Biochemist: This site mixes greasy side chains with polar groups and exposed backbone, so a binder has to cover carbon surface while replacing the hydrogen bonds of any water it displaces. The target is a carboxypeptidase regulatory-like domain-containing protein from a Planctomycetaceae bacterium.

The target sequence is: MKKLHCFILFFSLTAFLGCGGKYPLTGKVTFSDDGSPIPECIVFFVKDTFLAQGNVIKADGTYLVGSTGLKDGLPPGEYQVYIAGAQNVTTTPQGENIYTSQIDDKYRSVETSGLAFTVDGKKRRFDIQLDRAPQTGK

The starting minibinder, of 76 residues, is: DERRRRRRRRRRRLNLMLEDKLDFIEERAKNEEEKRRLLREAFEYLKEQVRELLDDDEEAREMIQRMGEIFRAAAA

Predicted complex (target, then binder):
Amino acid sequence: MKKLHCFILFFSLTAFLGCGGKYPLTGKVTFSDDGSPIPECIVFFVKDTFLAQGNVIKADGTYLVGSTGLKDGLPPGEYQVYIAGAQNVTTTPQGENIYTSQIDDKYRSVETSGLAFTVDGKKRRFDIQLDRAPQTGK
Amino acid sequence: DERRRRRRRRRRRLNLMLEDKLDFIEERAKNEEEKRRLLREAFEYLKEQVRELLDDDEEAREMIQRMGEIFRAAAA
């Protein structure tokens, strides 16, 4: 199939760049209202079935992105982003941990987060501002 | 005391990454060959993360062993 062969060749060229072309990526995660840092979160980067993450490594909200290593960055491409963590924990008298979100739940899925980033070797920084969880009592 | 709280937070973070990677792979893998590849890659990343976050070599080794069992079971 010529179309399938073309897809394989195109993907192979991208793979060559990926082998030598992973780009460093860092940034800060902060609350959108006051710019305060969000130190207890994980930033996930998704492209098709590829998943990478940025762990927040500093109290100021700074994260470093790793895919197969801790700091090796990302291959080029367009990524959708979602956020894990950023939770308050309360322990019940029974010893159970209850987690409540510090950020809006829309950030928990690539379908609702509205967060995206393109890796092309030019931008090495992606700062993320997240809305706080709504204070509607729940 | 503060060391114990930091250790608990680090273990929590590692468990979040483990659970999230497993859920992602289960949801998105297109076939068994891709699932096994994705599980292997996730395990390699988490091994490095465990070594980075856990200072105690025995604790790190035990967690890596437990994670390996979990990934192997998921690949079965």

Structural biologist: All structures and binding outcomes here are computed, not measured. Each design makes one change to the incumbent, the best binder so far.

Biochemist: On the binder's second helix, Y45 rests against target Q53, G66, G69 and L70. Does Y45T leave binding better or worse?

Structural biologist: Far worse, by prediction. The binder cannot be placed with confidence, so there are no new contacts to describe. Threonine may be too short to reach that target loop.

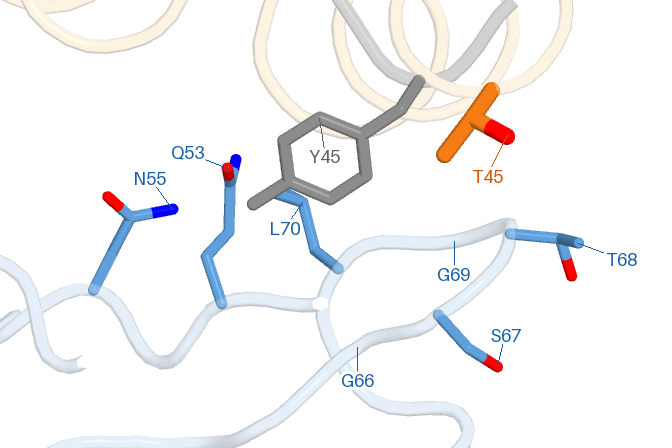
Y45T is shown near target Q53, G66, G69 and L70, with the old side chain gray, the new one orange and target residues blue. These views use one predicted model apiece and draw its polar contacts as dashes; the discussion ignores those that don't recur across predictions.

Biochemist: On the binder's first helix, L16 only grazes target I42 and G85. Is L16I likely to strengthen binding?

Structural biologist: Yes, the predicted gain is large, and this becomes the incumbent. I16 sits against target I42, while binder E41 gains contact with target T68, and binder Y45 with target S67 and T68. Branching closer to the backbone may fit this spot better and help seat both helices.

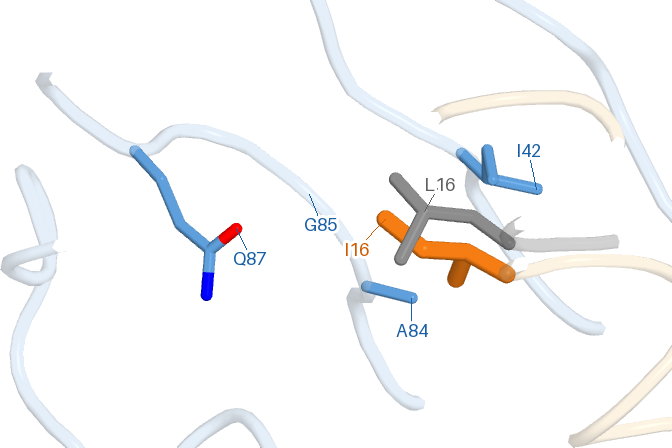
L16I is shown with target I42, A84, G85 and Q87.

Biochemist: Binder F24, on the first helix, lies against target V46, T49, F50 and L51. Does F24H improve complementarity?

Structural biologist: No, modelled binding worsens. Histidine keeps target T49 and L51 and hydrogen-bonds to the T49 backbone, but loses V46 and F50. A smaller, polar ring probably covers this largely hydrophobic patch less well.

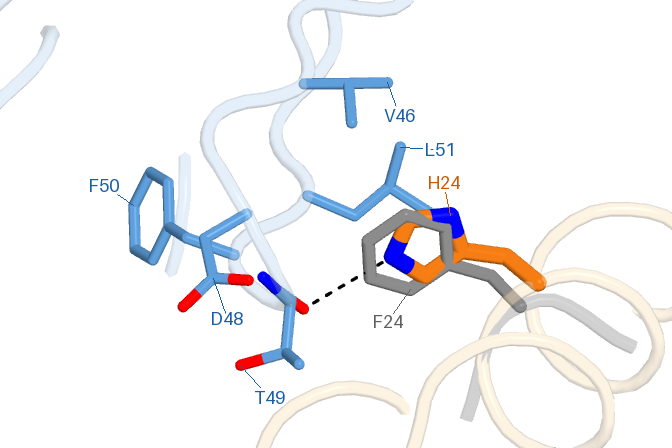
F24H is shown with target V46, T49, F50 and L51.

Biochemist: Binder Y45 now touches target Q53 and the loop from G66 through L70. Is Y45H better or worse than the incumbent?

Structural biologist: It is predicted to be worse. Histidine hydrogen-bonds to the backbone of target S67 and G69 but gives up G66 and L70. Binder R13, M17 and E34 also lose contacts, so the cost may be spread across the interface.

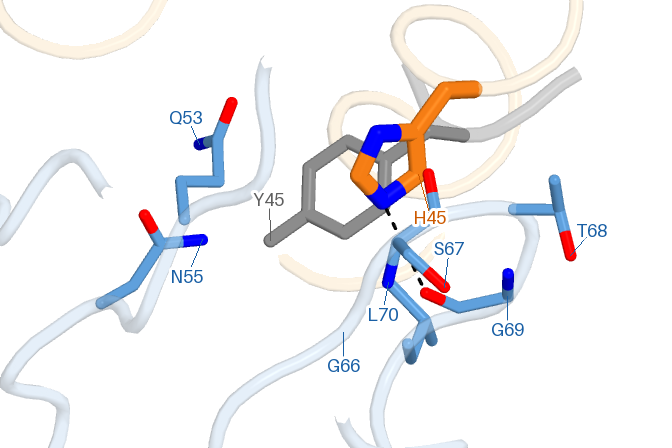
Y45H is shown with target Q53 and G66 through L70.

Biochemist: Binder R13, on the first helix, leans on target E40 and I42 and hydrogen-bonds to the V56 backbone. Is R13M likely to strengthen binding?

Structural biologist: Yes, predicted binding improves, and R13M joins L16I in the incumbent. Methionine keeps target E40 and I42 and adds N55 and I57. Its flexible, nonpolar chain plausibly suits the two isoleucines enough to outweigh losing that hydrogen bond and some contacts elsewhere, including a salt bridge from binder K30 to target D48.

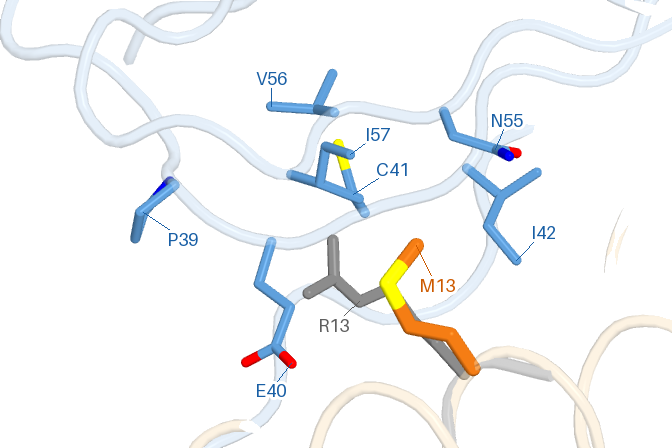
R13M is shown with target E40, I42, N55, V56 and I57.

Biochemist: One turn along, binder M17 contacts target I42 and Q53. Does M17Q improve the fit?

Structural biologist: No, computed binding is about unchanged, so the incumbent stays. Glutamine keeps both contacts and adds a hydrogen bond to target Q53, which may only repay the cost of taking its amide out of water.

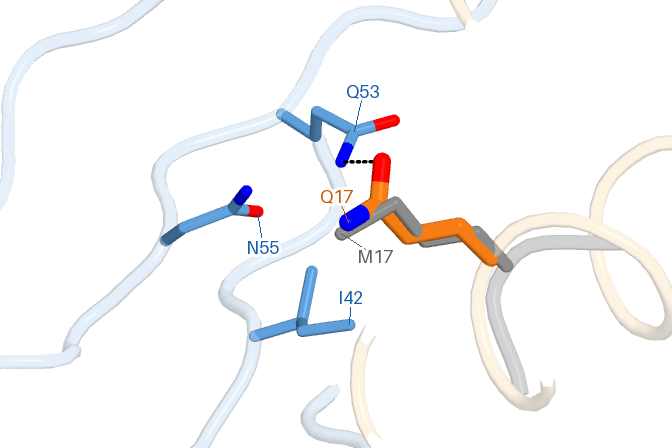
M17Q is shown with target I42, Q53 and N55.

Biochemist: Binder R10, on the first helix, just brushes target I57. Does R10G leave binding better or worse?

Structural biologist: Neither; the predictions are about equal. Glycine makes no stable target contact, while binder R12 gains a salt bridge to target E40. The original side chain probably contributes little, but the change is not kept.

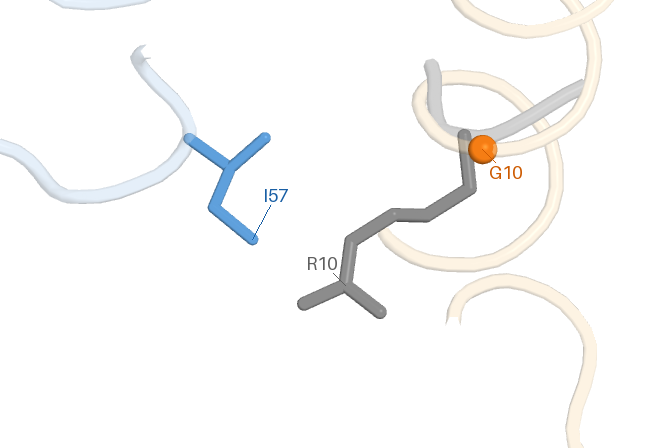
R10G is shown with target I57.

Biochemist: Binder Y45 currently hydrogen-bonds to the backbone of target G66 and touches Q53 and S67 through L70. Is Y45Q likely to strengthen binding?

Structural biologist: No, it is predicted to be neutral, and tyrosine stays. Glutamine makes only a hydrogen bond to the backbone of target S67. The contacts do not explain why it is tolerated when histidine is not.

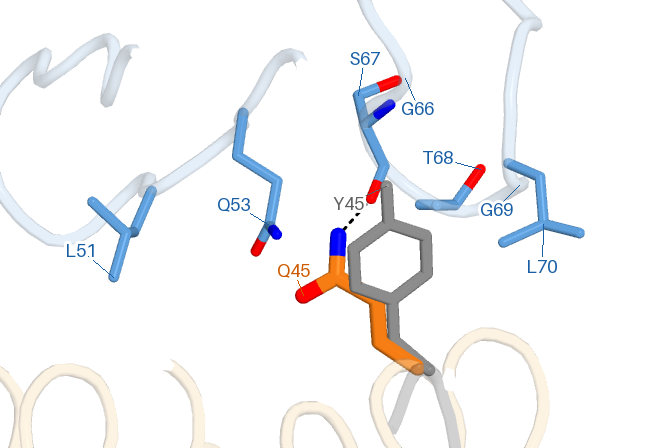
Y45Q is shown with target Q53 and G66 through L70.

Biochemist: Binder M17 still lies against target I42 and Q53. Does M17I improve complementarity?

Structural biologist: Yes, modelled binding improves, and M17I is carried forward. Isoleucine contacts only target I42, and binder Q49 loses its contacts with target N55 and L70. A stiffer hydrophobic side chain may give up less freedom on binding, though the contacts alone do not show why it helps.

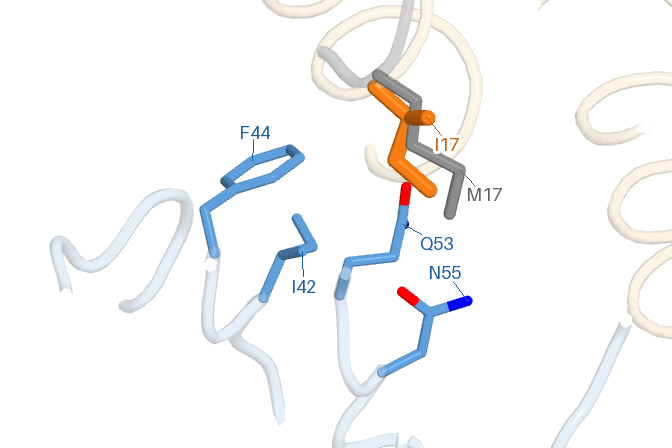
M17I is shown with target I42, F44, Q53 and N55.

Biochemist: Binder K21, on the first helix, hydrogen-bonds to target Q53. Tell me whether K21H is better or worse than the incumbent.

Structural biologist: Neither; predicted binding is about level, so lysine remains. Histidine preserves that bond and adds contact with target L51, amid gains and a loss elsewhere. Either side chain seems able to partner the target's glutamine.

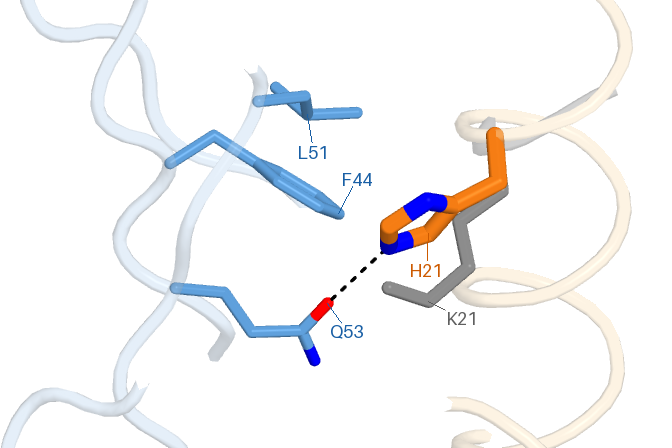
K21H is shown with target F44, L51 and Q53.

Biochemist: Binder Y45 covers target Q53 and G66 through L70, with a hydrogen bond to the G66 backbone. Is Y45F likely to tighten binding?

Structural biologist: No, the expected effect is neutral, and the incumbent stands. Phenylalanine covers the same residues without the hydrogen bond, suggesting that the hydroxyl adds little.

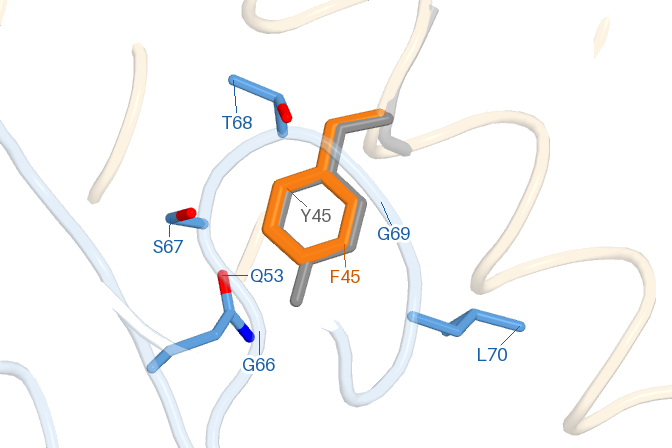
Y45F is shown with target Q53 and G66 through L70.

Biochemist: Binder D20, on the first helix, touches target F44 and hydrogen-bonds to Y82. Does D20E improve the fit?

Structural biologist: No, computed binding is much the same, so aspartate stays. Glutamate keeps both interactions and also rests against target Y82. A carboxylate can apparently reach that tyrosine from either chain length.

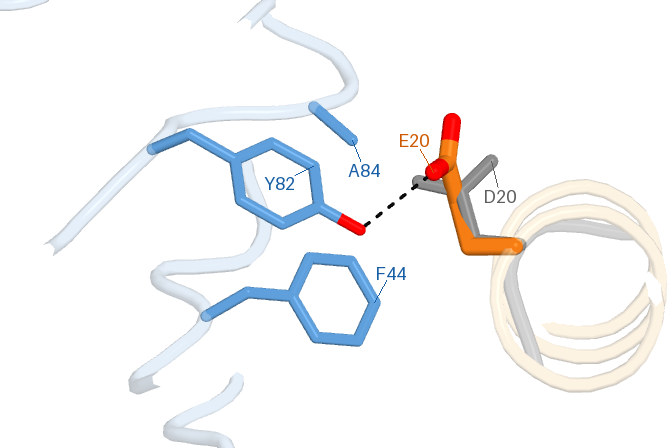
D20E is shown with target F44, Y82 and A84.

Biochemist: Binder F24 still covers target V46, T49, F50 and L51. Tell me whether F24H leaves the binder holding the target more or less tightly than the present incumbent does.

Structural biologist: Less tightly, by prediction, as before. Histidine hydrogen-bonds to the backbone of target D48 and T49 but loses V46 and F50. Binder K21 and Q49 gain hydrogen bonds too, yet these seem a poor trade for nonpolar packing.

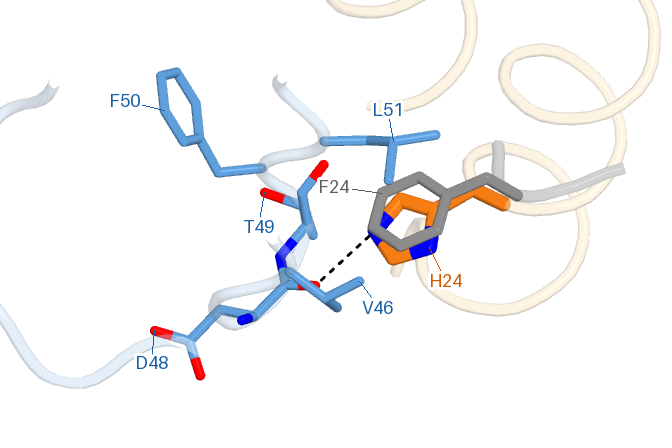
F24H is shown with target V46 and D48 through L51.

Biochemist: Binder I17 sits against target I42. Is I17A likely to strengthen binding?

Structural biologist: No, it is predicted to weaken it. Alanine scarcely reaches target I42, F44 and Q53, and binder Y45 loses its hydrogen bond to target G66. A methyl group probably leaves space that the larger side chains fill.

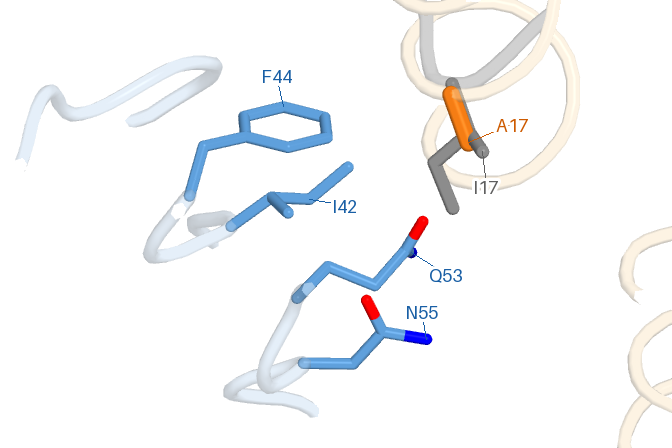
I17A is shown with target I42, F44, Q53 and N55.

Biochemist: Binder E34, on the second helix, makes only glancing contact with target T49. Does E34L improve complementarity?

Structural biologist: No, modelled binding is about unchanged, and the change is dropped. Leucine likewise just skims target T49, so this position is probably too peripheral for added hydrophobicity to pay.

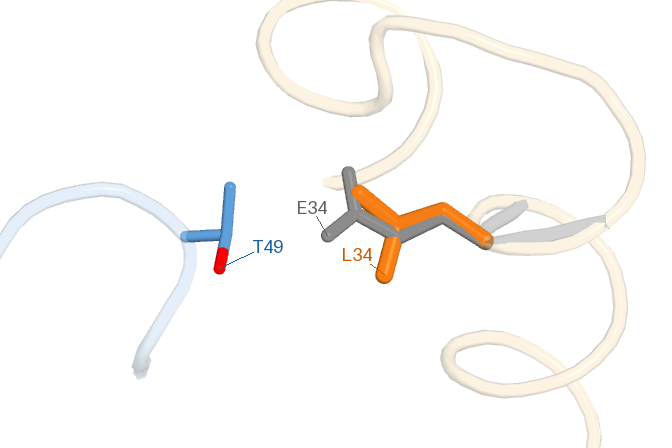
E34L is shown with target T49.

Biochemist: Binder E48, on the same helix, touches target L70 and hydrogen-bonds to its backbone. Is E48L better or worse?

Structural biologist: Neither; predicted binding is about equal, and glutamate stays. Leucine still touches target L70 but forfeits the bond, which may be worth little or be offset by nonpolar contact.

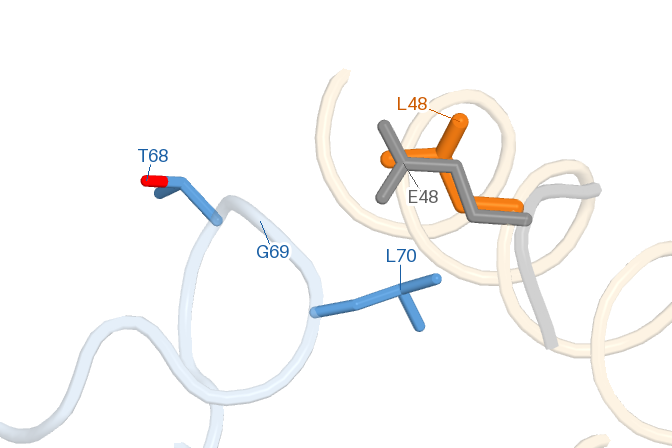
E48L is shown with target T68, G69 and L70.

Biochemist: A turn further on, binder E52 contacts target L70 and forms a salt bridge with K71. Is E52D likely to strengthen binding?

Structural biologist: No, the prediction is neutral, so the incumbent holds. The shorter aspartate keeps target L70 but loses the salt bridge, which water may already screen.

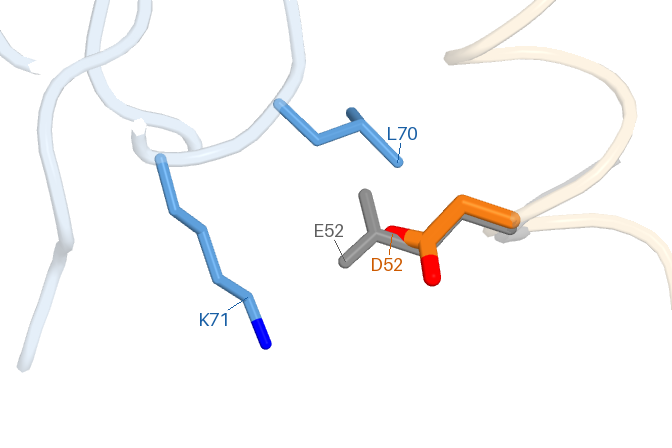
E52D is shown with target L70 and K71.

Biochemist: Binder F24 has target V46, T49, F50 and L51 around its ring. Does F24Y improve complementarity?

Structural biologist: No, predicted binding is far worse. Tyrosine keeps those neighbours, adds target D48 and hydrogen-bonds to the D48 and F50 backbone, so the contacts do not account for the drop. As with histidine, burying a polar group here may cost more than its bonds return.

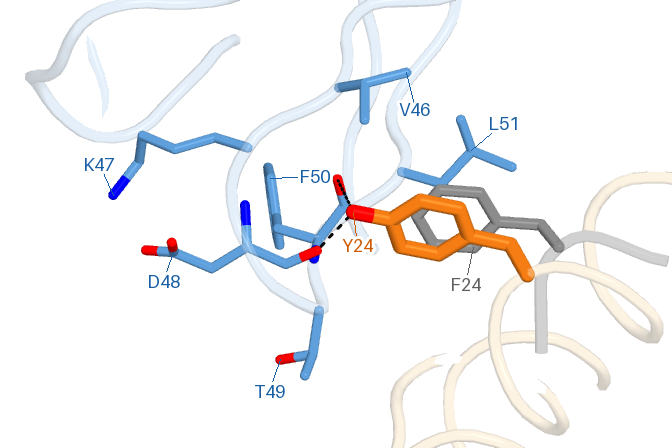
F24Y is shown with target V46 through L51.

Biochemist: Which design comes out best overall?

Structural biologist: The one carrying R13M, L16I and M17I, which has a confidently modelled interface and is predicted to bind far better than the start.

Its sequence is: DERRRRRRRRRRMLNIILEDKLDFIEERAKNEEEKRRLLREAFEYLKEQVRELLDDDEEAREMIQRMGEIFRAAAA

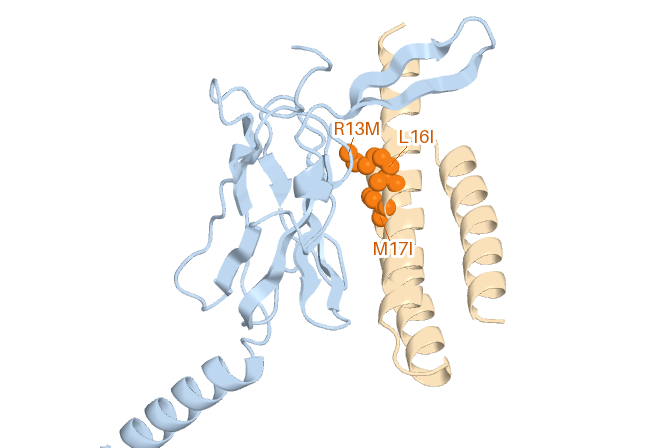
The final complex is shown with the target pale blue, the binder pale orange and the side chains that differ from the start as orange spheres.

Biochemist: So what does this target want from a binder?

Structural biologist: The predictions favor a well-shaped hydrophobic cluster on target I42, made of binder M13, I16 and I17, with the largest gain coming from isoleucine at 16. They also favor phenylalanine at binder position 24, against target V46, T49, F50 and L51. Between these patches, either acidic side chain at binder position 20 can partner target Y82, and lysine or histidine at 21 can partner target Q53.

On the second helix, binder position 45 meets the target loop from G66 through L70, where tyrosine, phenylalanine and glutamine are predicted to serve about equally. The changes tried at binder positions 10, 34, 48 and 52 make little computed difference.

The predictions disfavor alanine at binder position 17, histidine or tyrosine at 24, and threonine or histidine at 45. Several of those add hydrogen bonds to the target backbone and still lose, so a new bond alone is a poor reason to keep a change.